The binder covers a surface on a RelE/StbE family toxin from the Parcubacteria group where a lysine- and arginine-rich helix lies beside strands and loops bearing hydrophobic side chains. The binder is a nanobody, numbered sequentially along its chain rather than by an antibody scheme. All structures and outcomes here are model predictions, untested by experiment.

Target sequence: MRISRIYYTKHFNRAYKKFSKDIQQQVRDREALFLADCFDSRLETHKLGGKLKGFWVFSITRKYRILFVFEDNKEVTFLDIDDHDLYR

Starting nanobody: QVQLQESGGGSVQAGGSLRLSCVASGSFSEKQPVDWYRQAPGKQRELVAGIFLGILTDYGDFVKGRFTISRDNAKNTVYLQMDSLKPEDTAVYYCAADADRFYRGGPAYWGHGTQVTVSS

Predicted starting complex, target first:
Amino acid sequence: MRISRIYYTKHFNRAYKKFSKDIQQQVRDREALFLADCFDSRLETHKLGGKLKGFWVFSITRKYRILFVFEDNKEVTFLDIDDHDLYR
Amino acid sequence: QVQLQESGGGSVQAGGSLRLSCVASGSFSEKQPVDWYRQAPGKQRELVAGIFLGILTDYGDFVKGRFTISRDNAKNTVYLQMDSLKPEDTAVYYCAADADRFYRGGPAYWGHGTQVTVSS
């Protein structure tokens, strides 16, 4: 599914700024894949359950994932980026 | 339309503890981001802690595990537990909430602030 627009929360922006330039570049590269097809197999995009029901994640690296939600009109909001073990 | 009121500020000696409260009125979703900021004289306002999606938390680097943000949805109240207080924690502490439920804005609603003073 092609994504038309990405919104960024303040929490996402604060988390992003704490990462190294290398991780930030990987975020940009993975964001490009996500815009073209948010279900690209390389992203391992999936829905969360439990306390985070209704939220989604996709992978940046083996360690880090982006937490997001779908909006209307093929738009999304990025909420956080952190260790994937925090979203299991 | 959210109104915020801080309480729990005061004077303590270094090493002491305070618990700040932020009571929200109006439509206040458990998913709506709420932050604590602080501002000392002559300094820029800085993030202390934030809570969003009801369970995810974020802290300023200077906190170093000394403060804990939490939320009681039944009381529409966000707390900041402040332990191991230092004189450099002396500031006015503000509660702030985002403009809407969509998680996309910065703070739009601010409380009036509560003074915290930490003596050596």

Each mutant is built on and compared with the parent sequence, the best design at that point. Edits are always on the binder.

The first mutant pairs G50→W in CDR2 with D98→P in CDR3. G50 makes no steady contact, while D98 forms a salt bridge with target K10. Compared with the parent sequence, this binder shows a predicted loss of affinity. It has no reliable pose, and either the added bulk or the lost charge could be responsible.

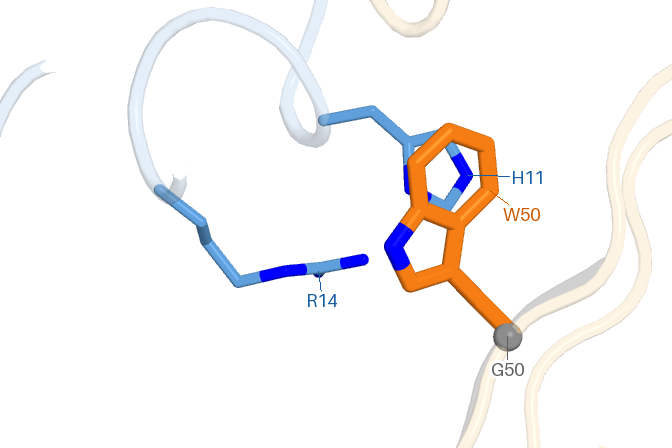
G50→W on the parent's pose near target H11 and R14, with the old side chain gray, the new one orange and target residues blue. Each close-up shows one of several predicted models, with close polar atoms joined by dashes; some don't hold up in repeat predictions, and the text doesn't count them.

Y103→G removes a CDR3 ring that rests on target L79. This variant is predicted to bind far better and becomes the parent sequence. G103 only grazes target K10, but binder F102 takes over L79 and binder R104 reaches target T9. Glycine probably gives the loop room or flexibility to seat its neighbors.

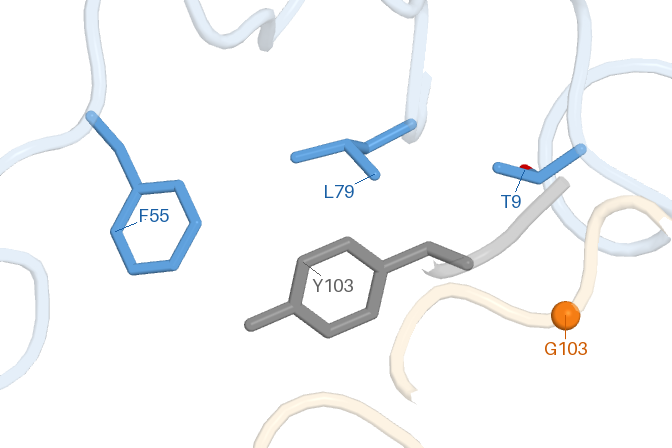
Y103→G with target T9, F55 and L79.

P33→E replaces a CDR1 proline lying against target H11. With this edit, engagement is expected to be impaired. E33 meets target K10 and pairs with target R14, but binder D35 loses its own bridge to R14, so the new acid may merely displace an existing partner.

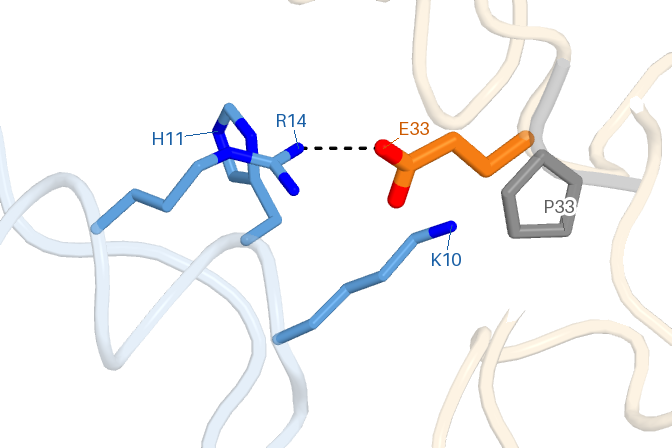
P33→E with target K10, H11 and R14.

The next mutant combines P33→E with F52→L and T57→I in CDR2. P33 touches target H11, F52 touches target H11 and D80, and T57 has no steady partner. The complex is predicted to form about as readily, and the parent sequence stays. E33 again takes R14 from D35, while binder L52 meets target T9 and binder L56 settles on target H11, L79 and D80. This CDR2 packing may offset the cost of E33.

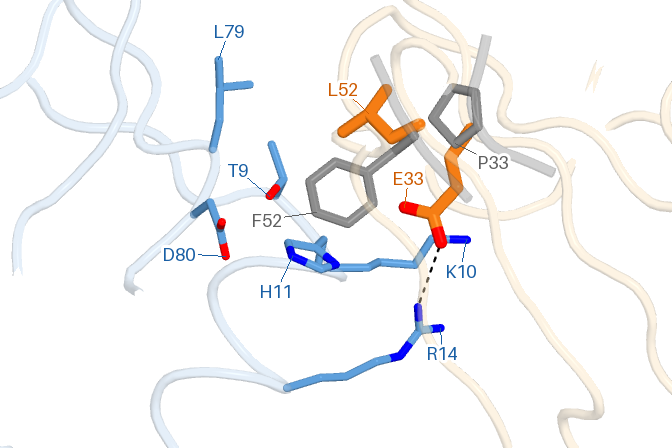
P33→E and F52→L with target T9, K10, H11, R14, L79 and D80.

L53→I, D98→K and R104→G come together. L53 lies on target F55 and L79, and D98 pairs with target K10. R104 touches target T9, pairs with E71 and hydrogen-bonds to T77. The modelled loss of affinity is large, and no pose is dependable. Placing lysine opposite K10 and removing the arginine opposite E71 are both plausible causes.

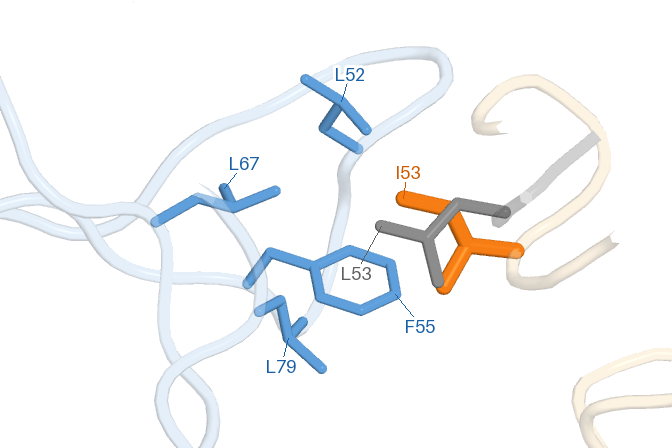
L53→I with target L52, F55, L67 and L79.

L53→F enlarges the CDR2 leucine that lies on target F55 and L79. The variant is computed to bind worse. F53 keeps target F55 but gives up L79, suggesting that the ring fits this spot less well than leucine.

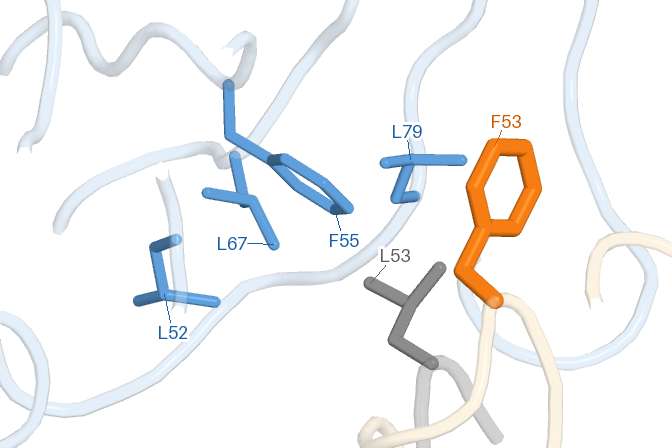
L53→F with target L52, F55, L67 and L79.

D35→V, L56→D and F102→S alter all three CDRs. D35 bridges to target K10 and R14, L56 brushes target L67 and D80, and F102 covers target V69 and L79. Predicted engagement is severely impaired, with no trustworthy pose. The edits remove charge pairing and hydrophobic cover while putting an acid near target D80, so no single cause stands out.

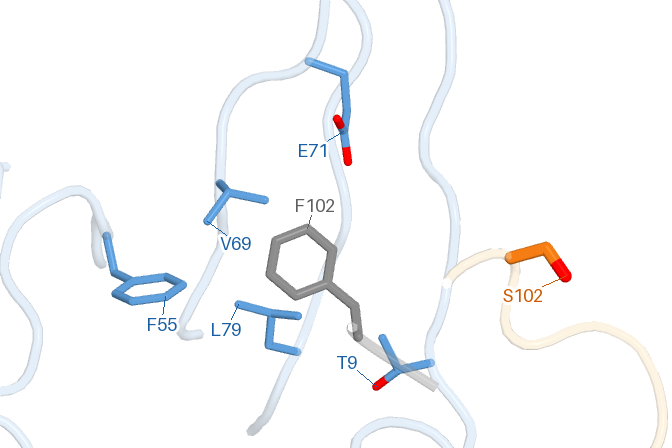
F102→S on the parent's pose, with target T9, F55, V69, E71 and L79.

G50→I, I55→V and D98→Y follow. G50 grazes target R14, I55 rests on target K51 and L52, and D98 pairs with target K10. The complex is expected to form far less readily, and its pose is uncertain. Like the first mutant, this one fills position 50 and removes the acid at 98, leaving those effects entangled.

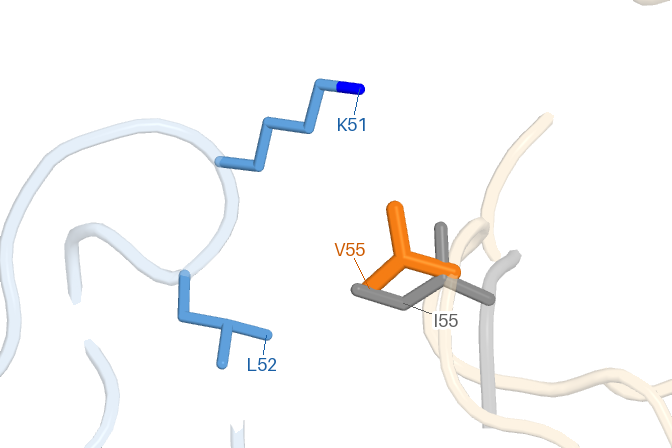
I55→V with target K51 and L52.

E30→D shortens a CDR1 residue with no steady contact, and F52→L replaces the ring on target H11 and D80. The binder shows a predicted gain in affinity, and both edits are carried forward. D30 remains unengaged, while binder L52 packs against target H11 and L79 and binder L56 against target L67. The smaller leucine may help CDR2 settle, though it is not tested alone.

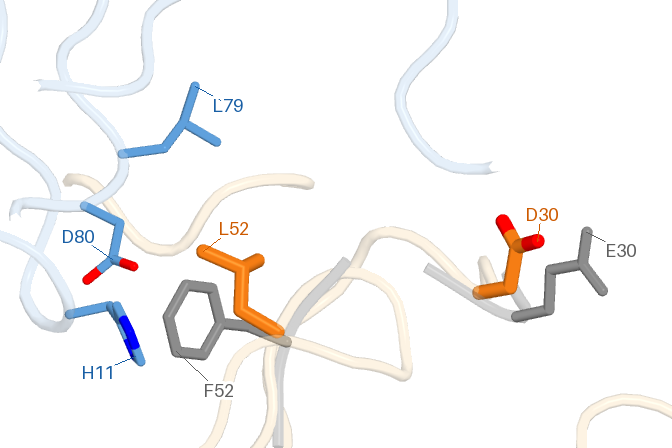
F52→L and E30→D, with target H11, L79 and D80.

Y59→D changes a CDR2 residue whose backbone hydrogen-bonds to target K18. The variant is predicted to bind worse. D59 keeps that bond and adds a salt bridge to K18, but binder L56 leaves target L67. An ion pair that is probably exposed to water may not repay the lost packing.

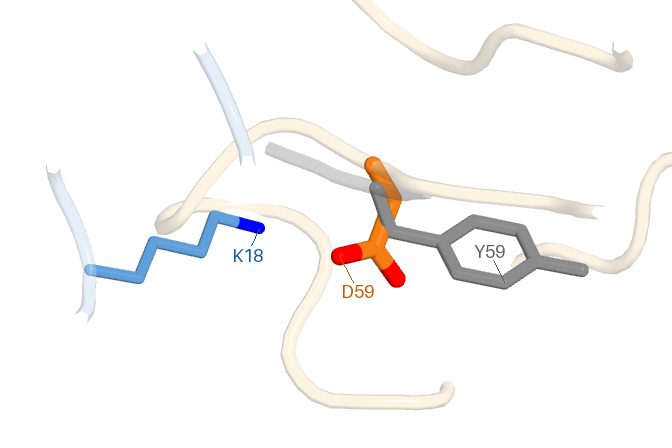
Y59→D with target K18.

The next mutant carries D35→Q, L56→V and F102→Y. D35 bridges to target K10 and R14, L56 touches target L67, and F102 covers target F55, V69 and L79. Engagement will likely be greatly impaired. Y102 keeps the same partners and V56 shifts to target H11 and D80, but Q35 holds nothing steadily and binder D98 loses K10. Weaker charge pairing with the helix is a likely contributor.

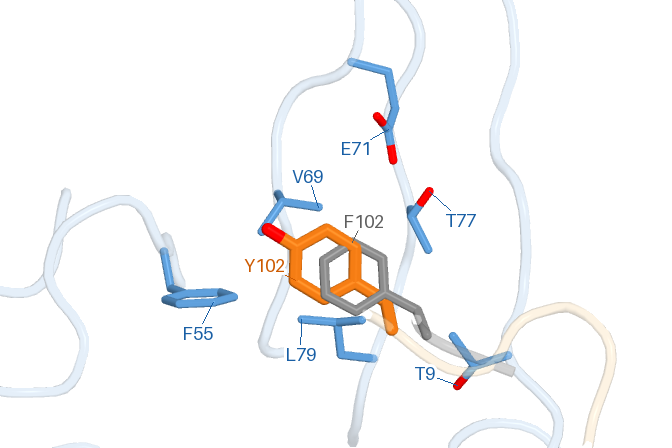
F102→Y with target T9, F55, V69, E71, T77 and L79.

I55→F enlarges the CDR2 residue on target K51 and L52. The modelled complex forms about as readily, and the parent sequence stays. The new ring touches target L52 and L67, while binder F102 loses target F55, apparently an even trade.

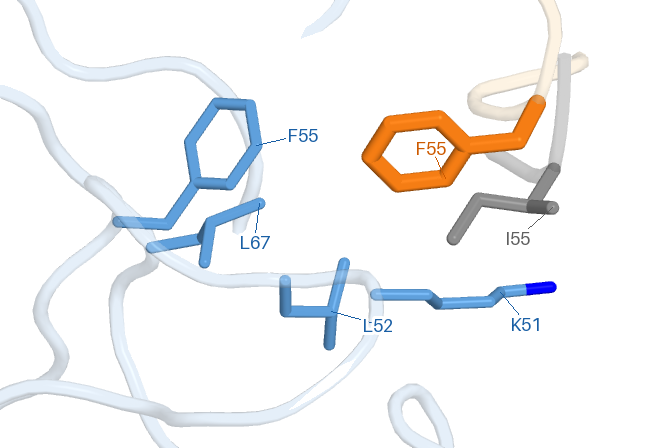
I55→F with target K51, L52, F55 and L67.

P33→E and I55→F are now joined by A108→Y in CDR3. P33 touches target K10, I55 touches target K51 and L52, and A108 has no steady partner. Predicted affinity rises, and all three edits enter the parent sequence. E33 pairs with target R14 and hydrogen-bonds to the backbone of target H11, binder F55 stays on target L52, and Y108 lies against target K10. This time D35 keeps R14, though it loses K10. The value of E33 seems to depend on its surroundings, and the gain belongs to the combination.

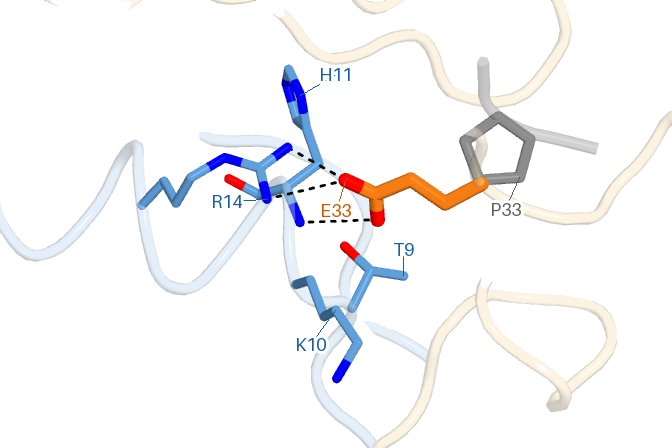
P33→E with target T9, K10, H11 and R14.

G54→D in CDR2 and R101→P and P107→E in CDR3 all replace residues without steady contacts. The variant is computed to bind better and becomes the parent sequence. E107 only brushes target K10, D54 and P101 stay unengaged, and binder F102 gains target T9. These contacts hardly explain the result, although loop shape or a more negative charge near the basic helix could contribute.

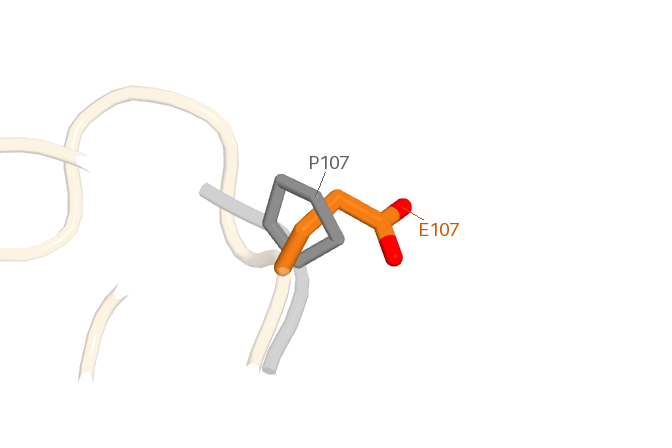
P107→E, with no target residue close enough to draw.

G103→R puts a long side chain where glycine grazes target K10. Engagement is expected to be impaired. R103 reaches target Y7 and pairs with target E75, but binder F102 loses target V69. As with the original tyrosine, bulk here seems to cost F102 its best fit.

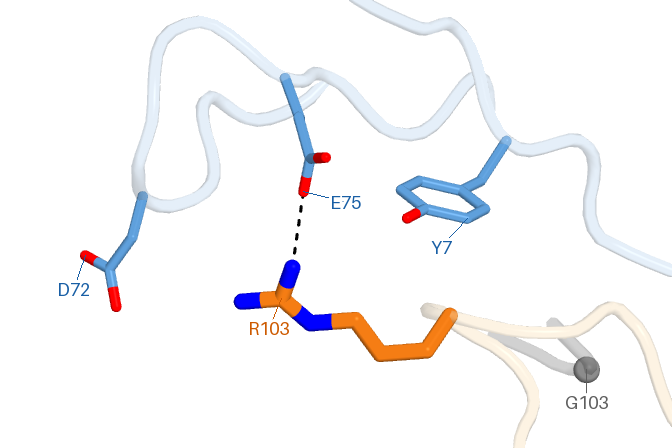
G103→R, with the parent laid onto the mutant's pose, near target Y7, D72 and E75.

E33→H and D58→A replace acids in CDR1 and CDR2 that each touch target H11 and pair with target R14. The complex is predicted to form far less readily. H33 stays on H11 and A58 barely reaches it. Binder Y37 gains a hydrogen bond to R14, probably a poor substitute for the lost salt bridges.

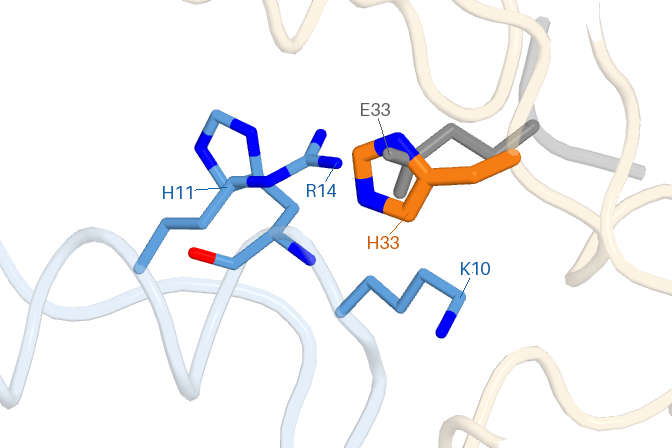
E33→H with target K10, H11 and R14.

L53→S, G103→F and Y108→S replace, respectively, a leucine on target F55, a glycine grazing target K10 and a tyrosine against K10. The binder shows a large predicted loss of affinity. S53 scarcely reaches target F55, F103 finds no steady partner, and S108 hydrogen-bonds to K10. Binder F102 leaves target V69 and L79, which again fits a penalty for bulk at 103, though the serines may share the blame.

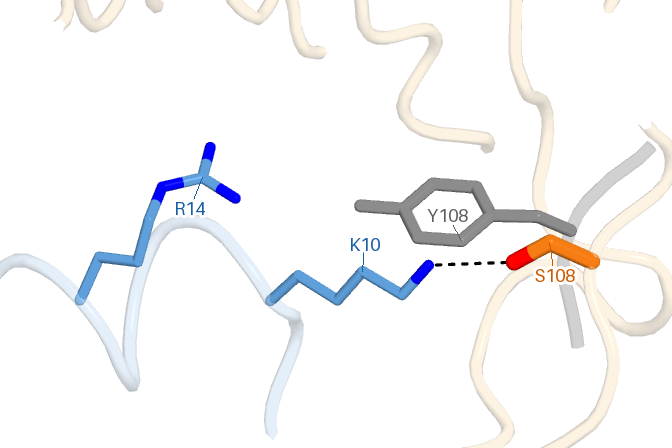
Y108→S with target K10 and R14.

The best design overall carries E30→D, P33→E, F52→L, G54→D, I55→F, R101→P, Y103→G, P107→E and A108→Y. It is predicted to bind far better than the starting nanobody, with a confidently modelled interface.

Final nanobody: QVQLQESGGGSVQAGGSLRLSCVASGSFSDKQEVDWYRQAPGKQRELVAGILLDFLTDYGDFVKGRFTISRDNAKNTVYLQMDSLKPEDTAVYYCAADADPFGRGGEYYWGHGTQVTVSS

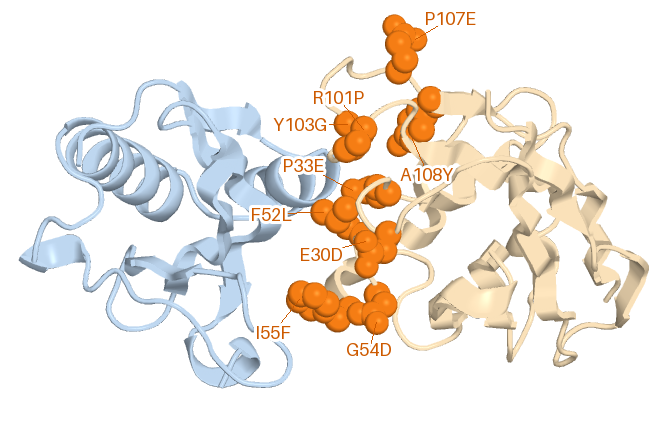
The final complex, with the target pale blue, the binder pale orange and side chains that differ from the start as orange spheres.

Against the target's helix, the predictions favor acids: binder E33, D35 and D58 around target R14, and D98 at target K10, with Y108 packed alongside. Every mutant that removes D35, D58 or D98 fares worse, though always with other edits present.

Over the strands and loops, they favor fitted hydrophobic side chains. Binder leucines at 52, 53 and 56 cover target T9, H11, F55, L67 and L79, and position 55 accepts isoleucine or phenylalanine against target L52. Binder F102 sits on target V69 and L79, with glycine beside it at 103, while R104 supplies a positive charge for target E71.

The predictions argue against bulk at 103, a ring at 53 and, less certainly, large residues at 50. They also disfavor adding a salt bridge at the expense of existing packing or pairing, since Y59→D, G103→R and P33→E alone each gain one and still lose predicted affinity.